# Nanobody mutants against a polyketide cyclase

The target was a polyketide cyclase from Pseudomonadota.

Target sequence: MLPARTFSITIARDWRALYEAIWQPEFFPRWASGLAESDLRREGEYWLADGPEGPIRIRFTPHNDYGVMDHHVDLGEGADVHVPLRIVENGAGAEVMLTMFRQPGMDDERFAADIRWINRDLKALKNLIERGGGLDIGA

Starting nanobody (VHH), numbered sequentially along the chain: EVQLVESGGGQVETGGSLRLSCQASGSDISYYDLAWFRQRPGKEREFVATIEPKSLATTYGSSVKGRFTISRDNAKSTVYLQMNSLKPEDTAVYYCYAGIRFFDSWGQGTQVTVSS

A model of the two together, with the target as the first chain:
Amino acid sequence: MLPARTFSITIARDWRALYEAIWQPEFFPRWASGLAESDLRREGEYWLADGPEGPIRIRFTPHNDYGVMDHHVDLGEGADVHVPLRIVENGAGAEVMLTMFRQPGMDDERFAADIRWINRDLKALKNLIERGGGLDIGA
Amino acid sequence: EVQLVESGGGQVETGGSLRLSCQASGSDISYYDLAWFRQRPGKEREFVATIEPKSLATTYGSSVKGRFTISRDNAKSTVYLQMNSLKPEDTAVYYCYAGIRFFDSWGQGTQVTVSS
Repeated sequence: MLPARTFSITIARDWRALYEAIWQPEFFPRWASGLAESDLRREGEYWLADGPEGPIRIRFTPHNDYGVMDHHVDLGEGADVHVPLRIVENGAGAEVMLTMFRQPGMDDERFAADIRWINRDLKALKNLIERGGGLDIGA
Repeated sequence: EVQLVESGGGQVETGGSLRLSCQASGSDISYYDLAWFRQRPGKEREFVATIEPKSLATTYGSSVKGRFTISRDNAKSTVYLQMNSLKPEDTAVYYCYAGIRFFDSWGQGTQVTVSS
């Protein structure tokens, strides 16, 4: 078992509408940064990108009715990182939750850096959705 | 893998200025958080300044805000720290940092000594 931290952000958008707008892998780069040092390239059922220590392979969750957007980041050398990412109902809005598992050998400074990156990405998603980032303009 | 090499350290009198440079290689730093940290004698390493990859937003430690400026030149793979109005308390080894999710790299450090 690994130490875990869950981060969340409230977004002023119906949770199902939010899920349908952002679940596709092609949408992730509009708000999620830092996973790779290149654009994502589709390869069958997964995506590839360049990473600091070699190619990174990412598998995303298929469309579902539960708000599940988990992805798995294969960093190579047997390092497979599960990133739980969930959208749940919060009244008229949504709560977006991300769980980070502290990987073996990760020191406190790197763990803190990843936390800052996650919170920055969650804020970017909120701003994109709530500031009329194309998803609600016609509504 | 990102490699980082600092330069520009040295000795300077109180009130003086120095500019530190950090040359990066091995990766495209335009995707990275870049930062400076320092370790003062007898103290733990502490945050000095950071600059984000896309927004270019900067954040400074309270003890250096208003005196130090971080900047980056992605085309030259370089991050800078302009240090003005230097004080004896700024004497430290200054470290360059580059970070992305799951990975970071540190430079070997450069000594800055501020004399009274």

All structures and binding changes described here were predicted by computation, not measured.

## CDR1 and the target's Glu37 loop

The p.Tyr32Ala swap left predicted affinity about the same. In CDR1, Tyr32 had lain against the target's Glu37 and hydrogen-bonded to it, whereas alanine only grazed the target's Trp117. The binder's Ile100 also lost touch with the target's Gly34. These contacts apparently contributed little, and the starting design remained the running best.

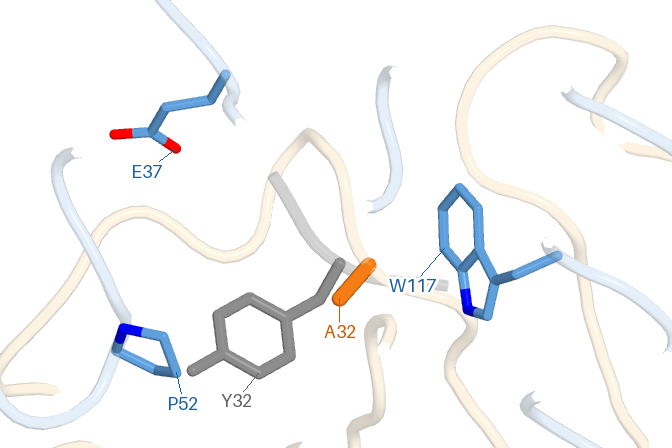
The p.Tyr32Ala swap near target Glu37, Pro52 and Trp117, with the old side chain in gray, the new one in orange and target residues in blue. Dashes in these pictures mark polar contacts in a single prediction; the discussion ignores those that don't recur across predictions.

## Facing the target's helices

Predicted affinity was far lower with p.Tyr97Asp. Tyr97, at the base of CDR3, had only brushed the target's Ala113, yet the mutant could not be placed reliably on the target. So slight a contact does not explain the drop, though a small, charged side chain may have supported the loop poorly.

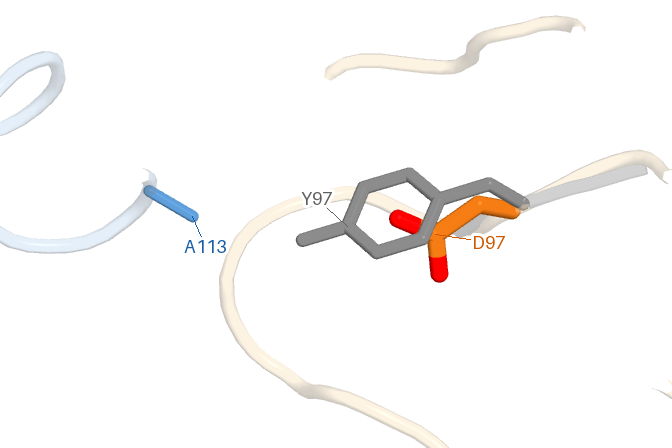
The p.Tyr97Asp mutant laid onto the earlier design's pose, beside target Ala113.

The charge reversal p.Glu52Lys also gave far lower predicted affinity. Glu52 in CDR2 had rested against the target's Arg120 and formed a salt bridge with it. No dependable binding mode emerged with lysine, which would plausibly replace that attraction with repulsion.

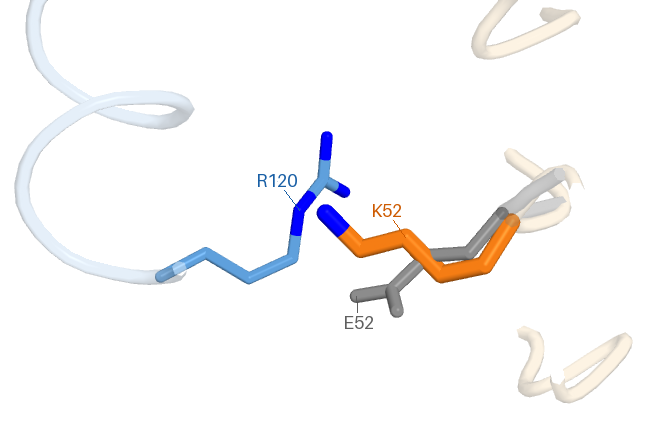
The p.Glu52Lys mutant laid onto the earlier design's pose, beside target Arg120.

With p.Arg101Phe, predicted affinity was lower. Arg101 in CDR3 had contacted the target's Gly34, Asp114, Trp117 and Ile118, making a salt bridge to Asp114. Phenylalanine kept the packing and a backbone hydrogen bond to Gly34, and even reached the target's Met100. The added nonpolar contact seemingly could not make up for the missing charge pair.

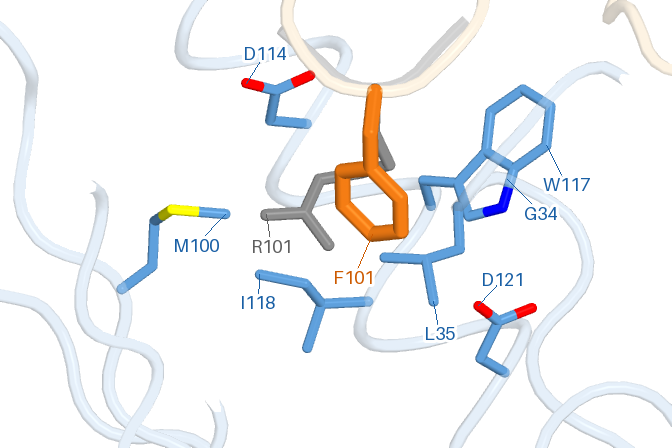
The p.Arg101Phe swap among target residues including Gly34, Met100, Asp114, Trp117 and Ile118.

The p.Asp104Phe mutant had lower predicted affinity too. Both the old and new CDR3 side chains leaned on the target's Arg110, so the contacts offered no clear explanation. An acid may simply suit that positively charged neighbour better than a nonpolar ring does.

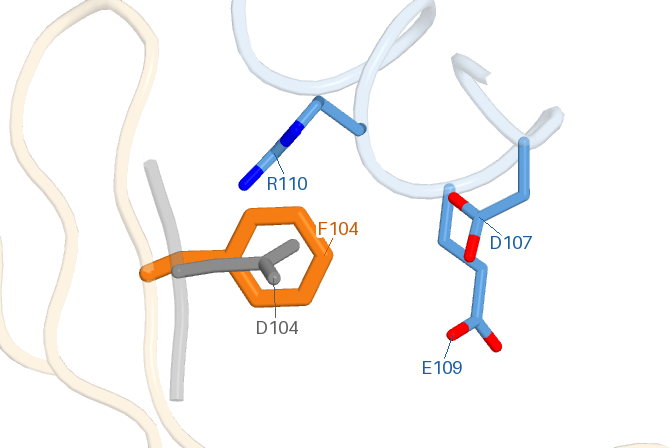
The p.Asp104Phe swap near target Asp107, Glu109 and Arg110.

## CDR1 and the base of CDR3

Predicted affinity was essentially unchanged by p.Ser27Pro. Ser27 in CDR1 had hydrogen-bonded to the target's Glu37, while proline, lacking a hydroxyl, settled against the target's Pro52. The trade appeared even, and serine stayed.

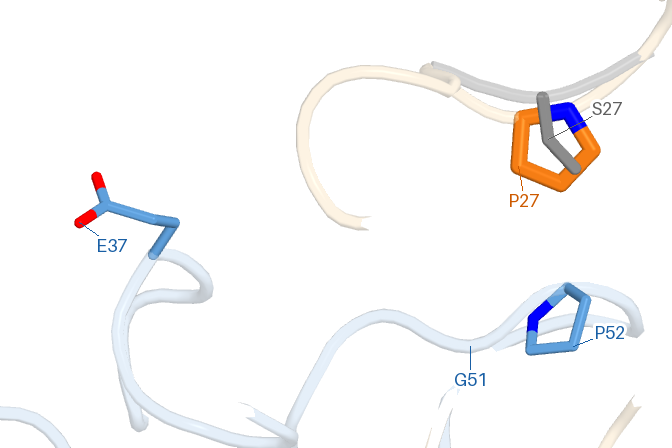
The p.Ser27Pro swap near target Glu37, Gly51 and Pro52.

The double mutant p.Tyr31Trp/p.Tyr97His had higher predicted affinity and became the running best. Tyr31 had touched the target's Glu37 and Ser38, whereas the larger tryptophan ring spanned Glu37, Asp50 and Gly51. His97, like the tyrosine before it, only skimmed the target's Ala113.

Nearby, the binder's Lys54 gained a salt bridge to target Glu37, Tyr32 met target Pro52, and Ile100 met target Trp117. Hydrogen bonds were lost from the binder's Glu1, Tyr32 and Arg101 to the target's Pro52, Glu37 and Gly34, respectively. This mutant alone could not show which swap was responsible for the gain.

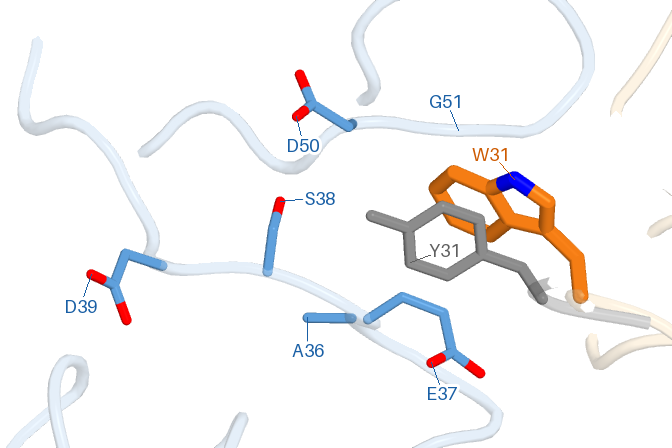
The p.Tyr31Trp swap near target Glu37, Ser38, Asp50 and Gly51.

## CDR3 and the target's strands

Introducing p.Phe102Ser gave lower predicted affinity than the running best. Phe102 had nestled against the target's Val73, Leu75 and Val81, with its backbone hydrogen-bonded to the target's Arg110. Serine touched only Arg110, and the nanobody repositioned. Its Trp31 slid from target Asp50 and Gly51 to Ser38 and Asp39, while Tyr32 left target Pro52 and bonded to Glu37 again. The phenyl ring probably anchored the binder on a hydrophobic patch that a small polar side chain could not cover.

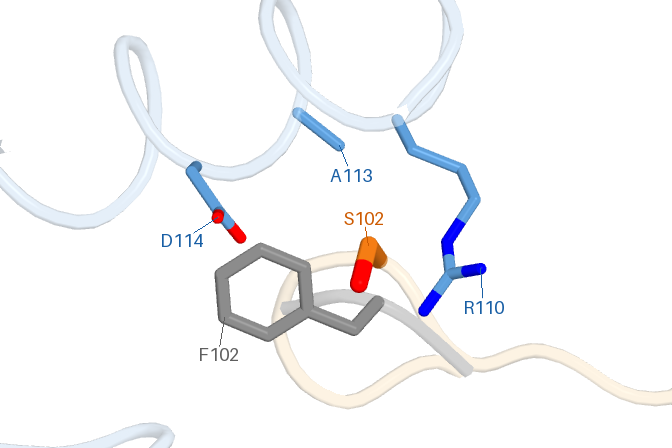
The p.Phe102Ser swap, with the old binder laid onto the new pose, near target Arg110, Ala113 and Asp114.

## Around the target's Trp117 and Arg120

For p.Asp33Tyr/p.Gly99Gln, predicted affinity was far lower, and the complex could not be modelled with confidence. Asp33 in CDR1 had formed a salt bridge with the target's Arg120, besides touching and hydrogen-bonding to Trp117. The backbone of Gly99 in CDR3 had bonded to that same tryptophan. Lost charge pairing or crowding by the larger side chains could have been responsible, but neither swap was tested alone.

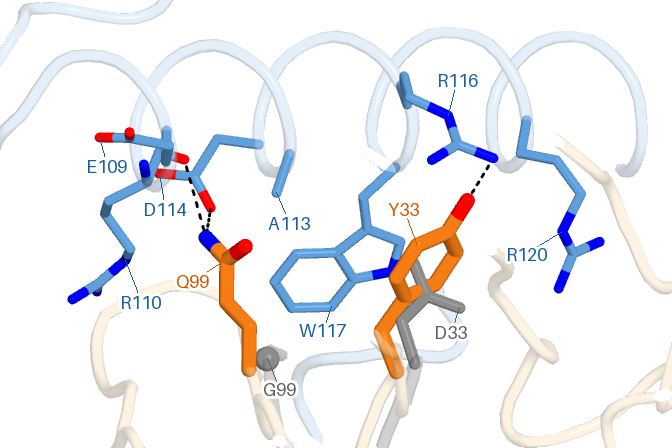
The p.Asp33Tyr/p.Gly99Gln swaps near target Asp114, Arg116, Trp117 and Arg120.

## CDR1 and the target's loops

The reversion p.Trp31Tyr, with His97 retained, lowered predicted affinity. Tyrosine gave up the target's Asp50 and Gly51, returned to Glu37 and Ser38, and hydrogen-bonded to the Glu37 backbone. The binder's Glu1, Ser27 and Tyr32 made their original hydrogen bonds, but the Lys54 salt bridge disappeared, as did the contacts of Tyr32 with target Pro52 and Ile100 with target Trp117. This isolated a benefit of Trp31, suggesting that its broad ring and the accompanying arrangement outweighed those hydrogen bonds.

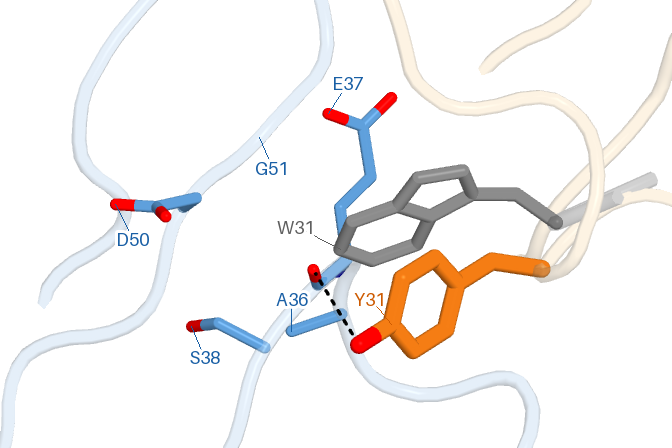
The p.Trp31Tyr swap near target Glu37, Ser38, Asp50 and Gly51.

## Charged and polar contacts of CDR3 and CDR2

Combining p.Arg101Asn/p.Asp104Ser left predicted affinity far lower, with no trustworthy placement on the target. In the running best, Arg101 had paired with the target's Asp114, and Asp104 with the target's Arg110, despite lying near the similarly charged target Asp107. Short, neutral side chains could form neither salt bridge, and asparagine offered less surface for packing. That probably mattered, although each swap's share was unknown.

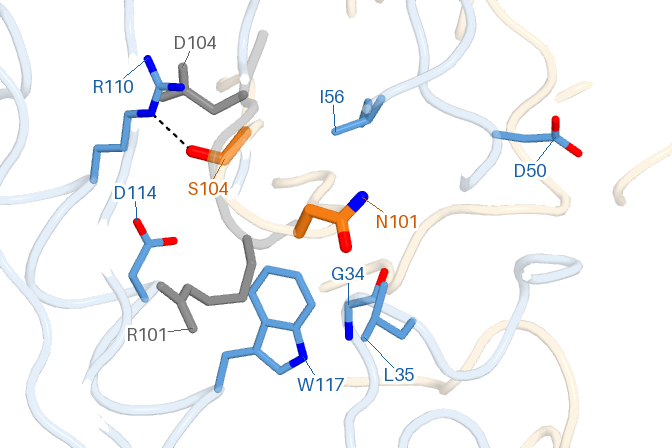
The p.Arg101Asn/p.Asp104Ser swaps near target Gly34, Arg110, Asp114 and Trp117.

Predicted affinity was higher with p.Ile100Arg, which was carried into the running best. Isoleucine in CDR3 had made only packing contacts, with the target's Gly34, Pro52 and Trp117. Arginine preserved them while adding a salt bridge to the target's Glu37 and hydrogen bonds to the backbone of Ser33 and Gly34. It seemed to suit this mixed site by providing both an aliphatic stem for packing and a charged tip for the acid and backbone carbonyls.

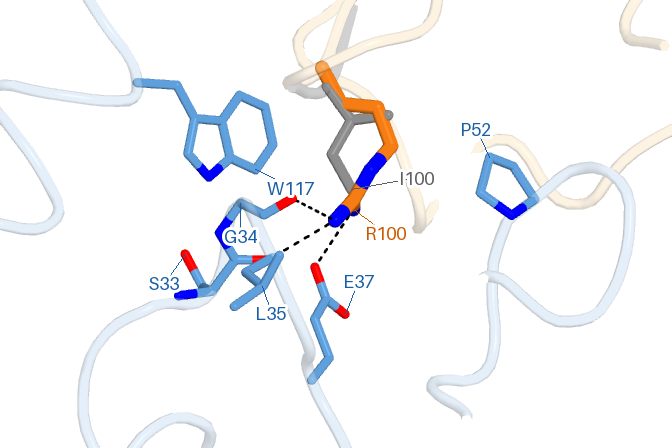
The p.Ile100Arg swap near target Ser33, Gly34, Glu37, Pro52 and Trp117.

Adding p.Pro53Gln gave higher predicted affinity again, and this mutant took over as the running best. The binder's Pro53 in CDR2 had rested on the target's Trp117. Glutamine kept that contact and also hydrogen-bonded to the target's Glu37. Its flexible side chain ends in an amide that can donate such a bond, which proline cannot, and this likely accounted for the gain.

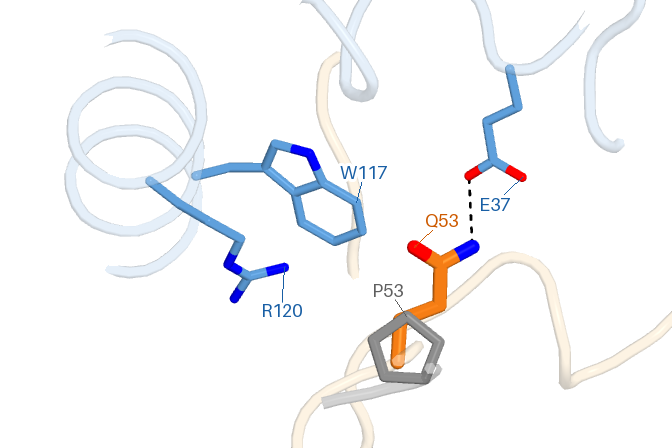
The p.Pro53Gln swap near target Glu37, Trp117 and Arg120.

The p.Ala57Ser/p.Arg100Leu mutant had far lower predicted affinity. Neither residue at CDR2 position 57 engaged the target consistently. Leu100 still touched the target's Pro52 and Trp117, but lacked arginine's bonds to Ser33, Gly34 and Glu37. Elsewhere, the binder's Glu1 replaced Phe103 against target Glu53, and Trp106 lost a hydrogen bond to target Asp107. Losing arginine's polar contacts was the likelier cause, though an effect of Ser57 could not be excluded.

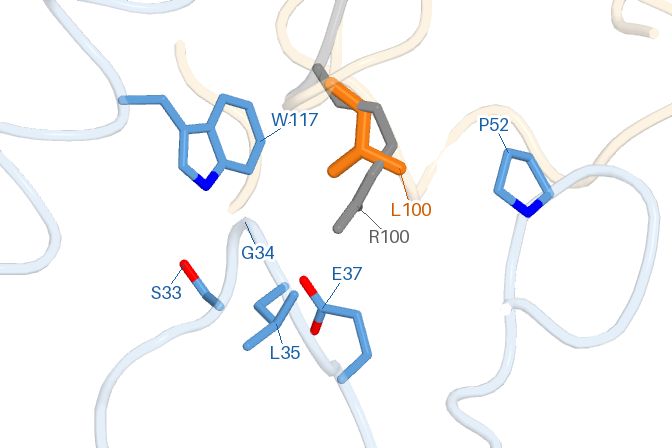
The p.Arg100Leu swap near target Ser33, Gly34, Glu37, Pro52 and Trp117.

Lower predicted affinity followed p.Arg101Tyr. Tyrosine covered the same target residues as arginine, namely Gly34, Asp114, Trp117 and Ile118, and the binder's Arg100 gained some packing against target Glu37. The salt bridge to Asp114 was gone, however. As with phenylalanine, an aromatic ring appeared able to fill the site without replacing the positive charge.

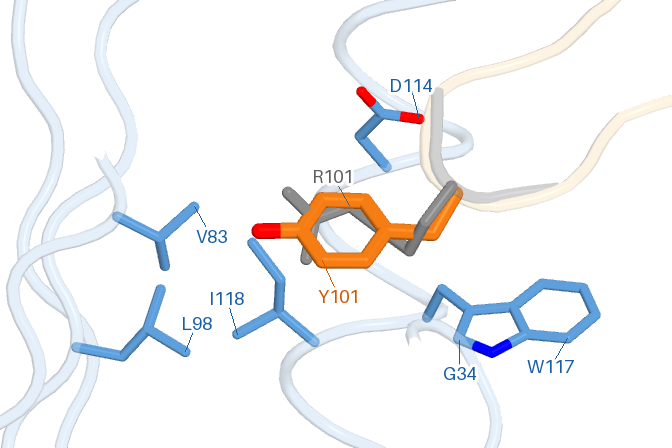
The p.Arg101Tyr swap near target Gly34, Asp114, Trp117 and Ile118.

On its own, p.Arg100Thr made predicted affinity far lower. Threonine only grazed the target's Pro52, Asp114 and Trp117, and made none of arginine's bonds to Ser33, Gly34 and Glu37. The damage spread along CDR3, as Arg101 lost its contact and salt bridge with target Asp114, and Phe102 lost target Val81. Arg100 therefore seemed to help seat its neighbours, with a reach and charge that a short polar residue could not supply.

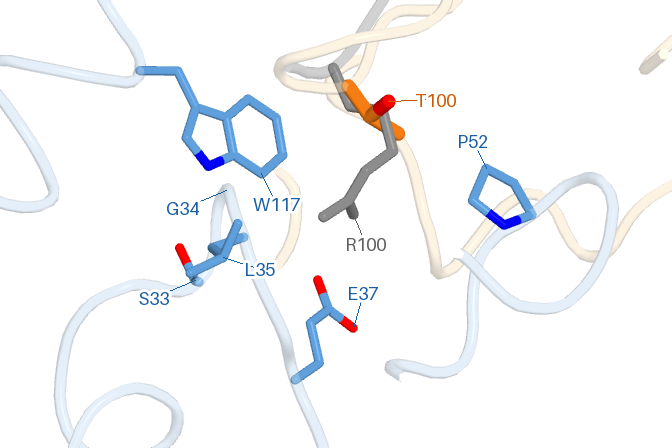
The p.Arg100Thr swap near target Ser33, Gly34, Glu37, Pro52 and Trp117.

With p.Glu52Tyr in CDR2, predicted affinity came out lower. Glutamate's packing and salt bridge with the target's Arg120 gave way to tyrosine lying against the target's Arg116. The binder's Asp33 picked up a salt bridge to Arg116, apparently without compensating. Together with the larger drop for lysine, this suggested a preference for negative charge at position 52.

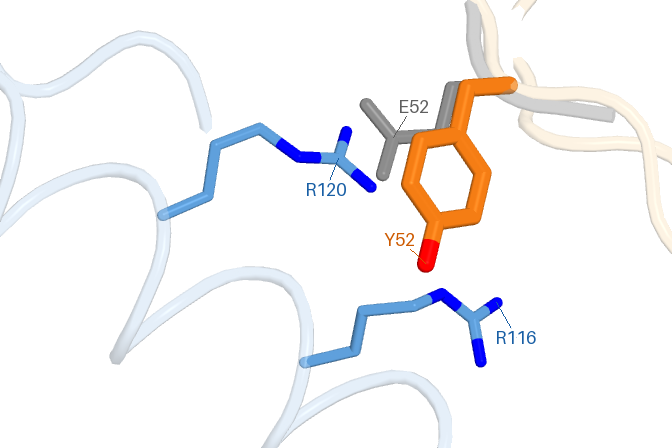
The p.Glu52Tyr swap near target Arg116 and Arg120.

## The resulting complex

The best design overall carried p.Tyr31Trp/p.Pro53Gln/p.Tyr97His/p.Ile100Arg. Its predicted affinity was far higher than that of the starting nanobody, and its interface was modelled with confidence.

Final sequence: EVQLVESGGGQVETGGSLRLSCQASGSDISWYDLAWFRQRPGKEREFVATIEQKSLATTYGSSVKGRFTISRDNAKSTVYLQMNSLKPEDTAVYYCHAGRRFFDSWGQGTQVTVSS

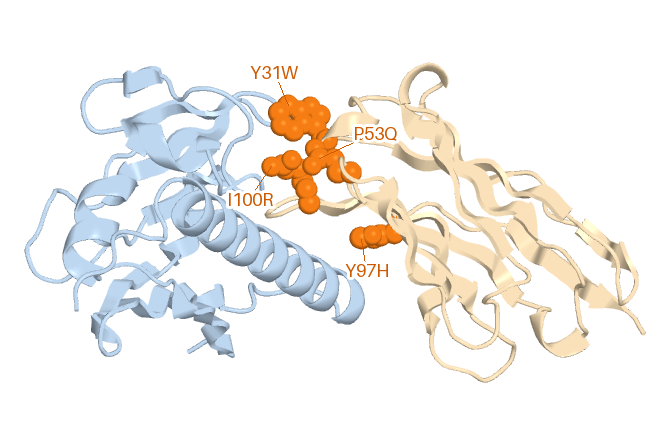
The whole final complex, with the target in pale blue, the binder in pale orange and side chains that differ from the start as orange spheres.

## What the target wants from a binder

The predictions favored a CDR3 combining charge with hydrophobic packing. They called for arginine at 100 to reach the target's Glu37 and adjacent loop backbone, arginine at 101 to pair with target Asp114, and a large hydrophobic side chain such as Phe102 over target Val73, Leu75 and Val81.

Around that core, they favored the broad ring of Trp31 across the target's Glu37, Asp50 and Gly51, and a hydrogen-bond donor such as Gln53 toward Glu37. Acids suited the target's helical arginines, with the binder's Glu52 facing Arg120 and Asp104 facing Arg110. Asp33 also paired with Arg120, although its role was never isolated. Binder positions 27 and 32 each tolerated a swap in the starting design, and His97 was retained without evidence of a benefit of its own.

The predictions argued against reversing or removing these paired charges, even when an aromatic replacement preserved the packing. They also disfavored short polar residues at 100 or 102, and aspartate at 97 despite that position's slight contact with the target.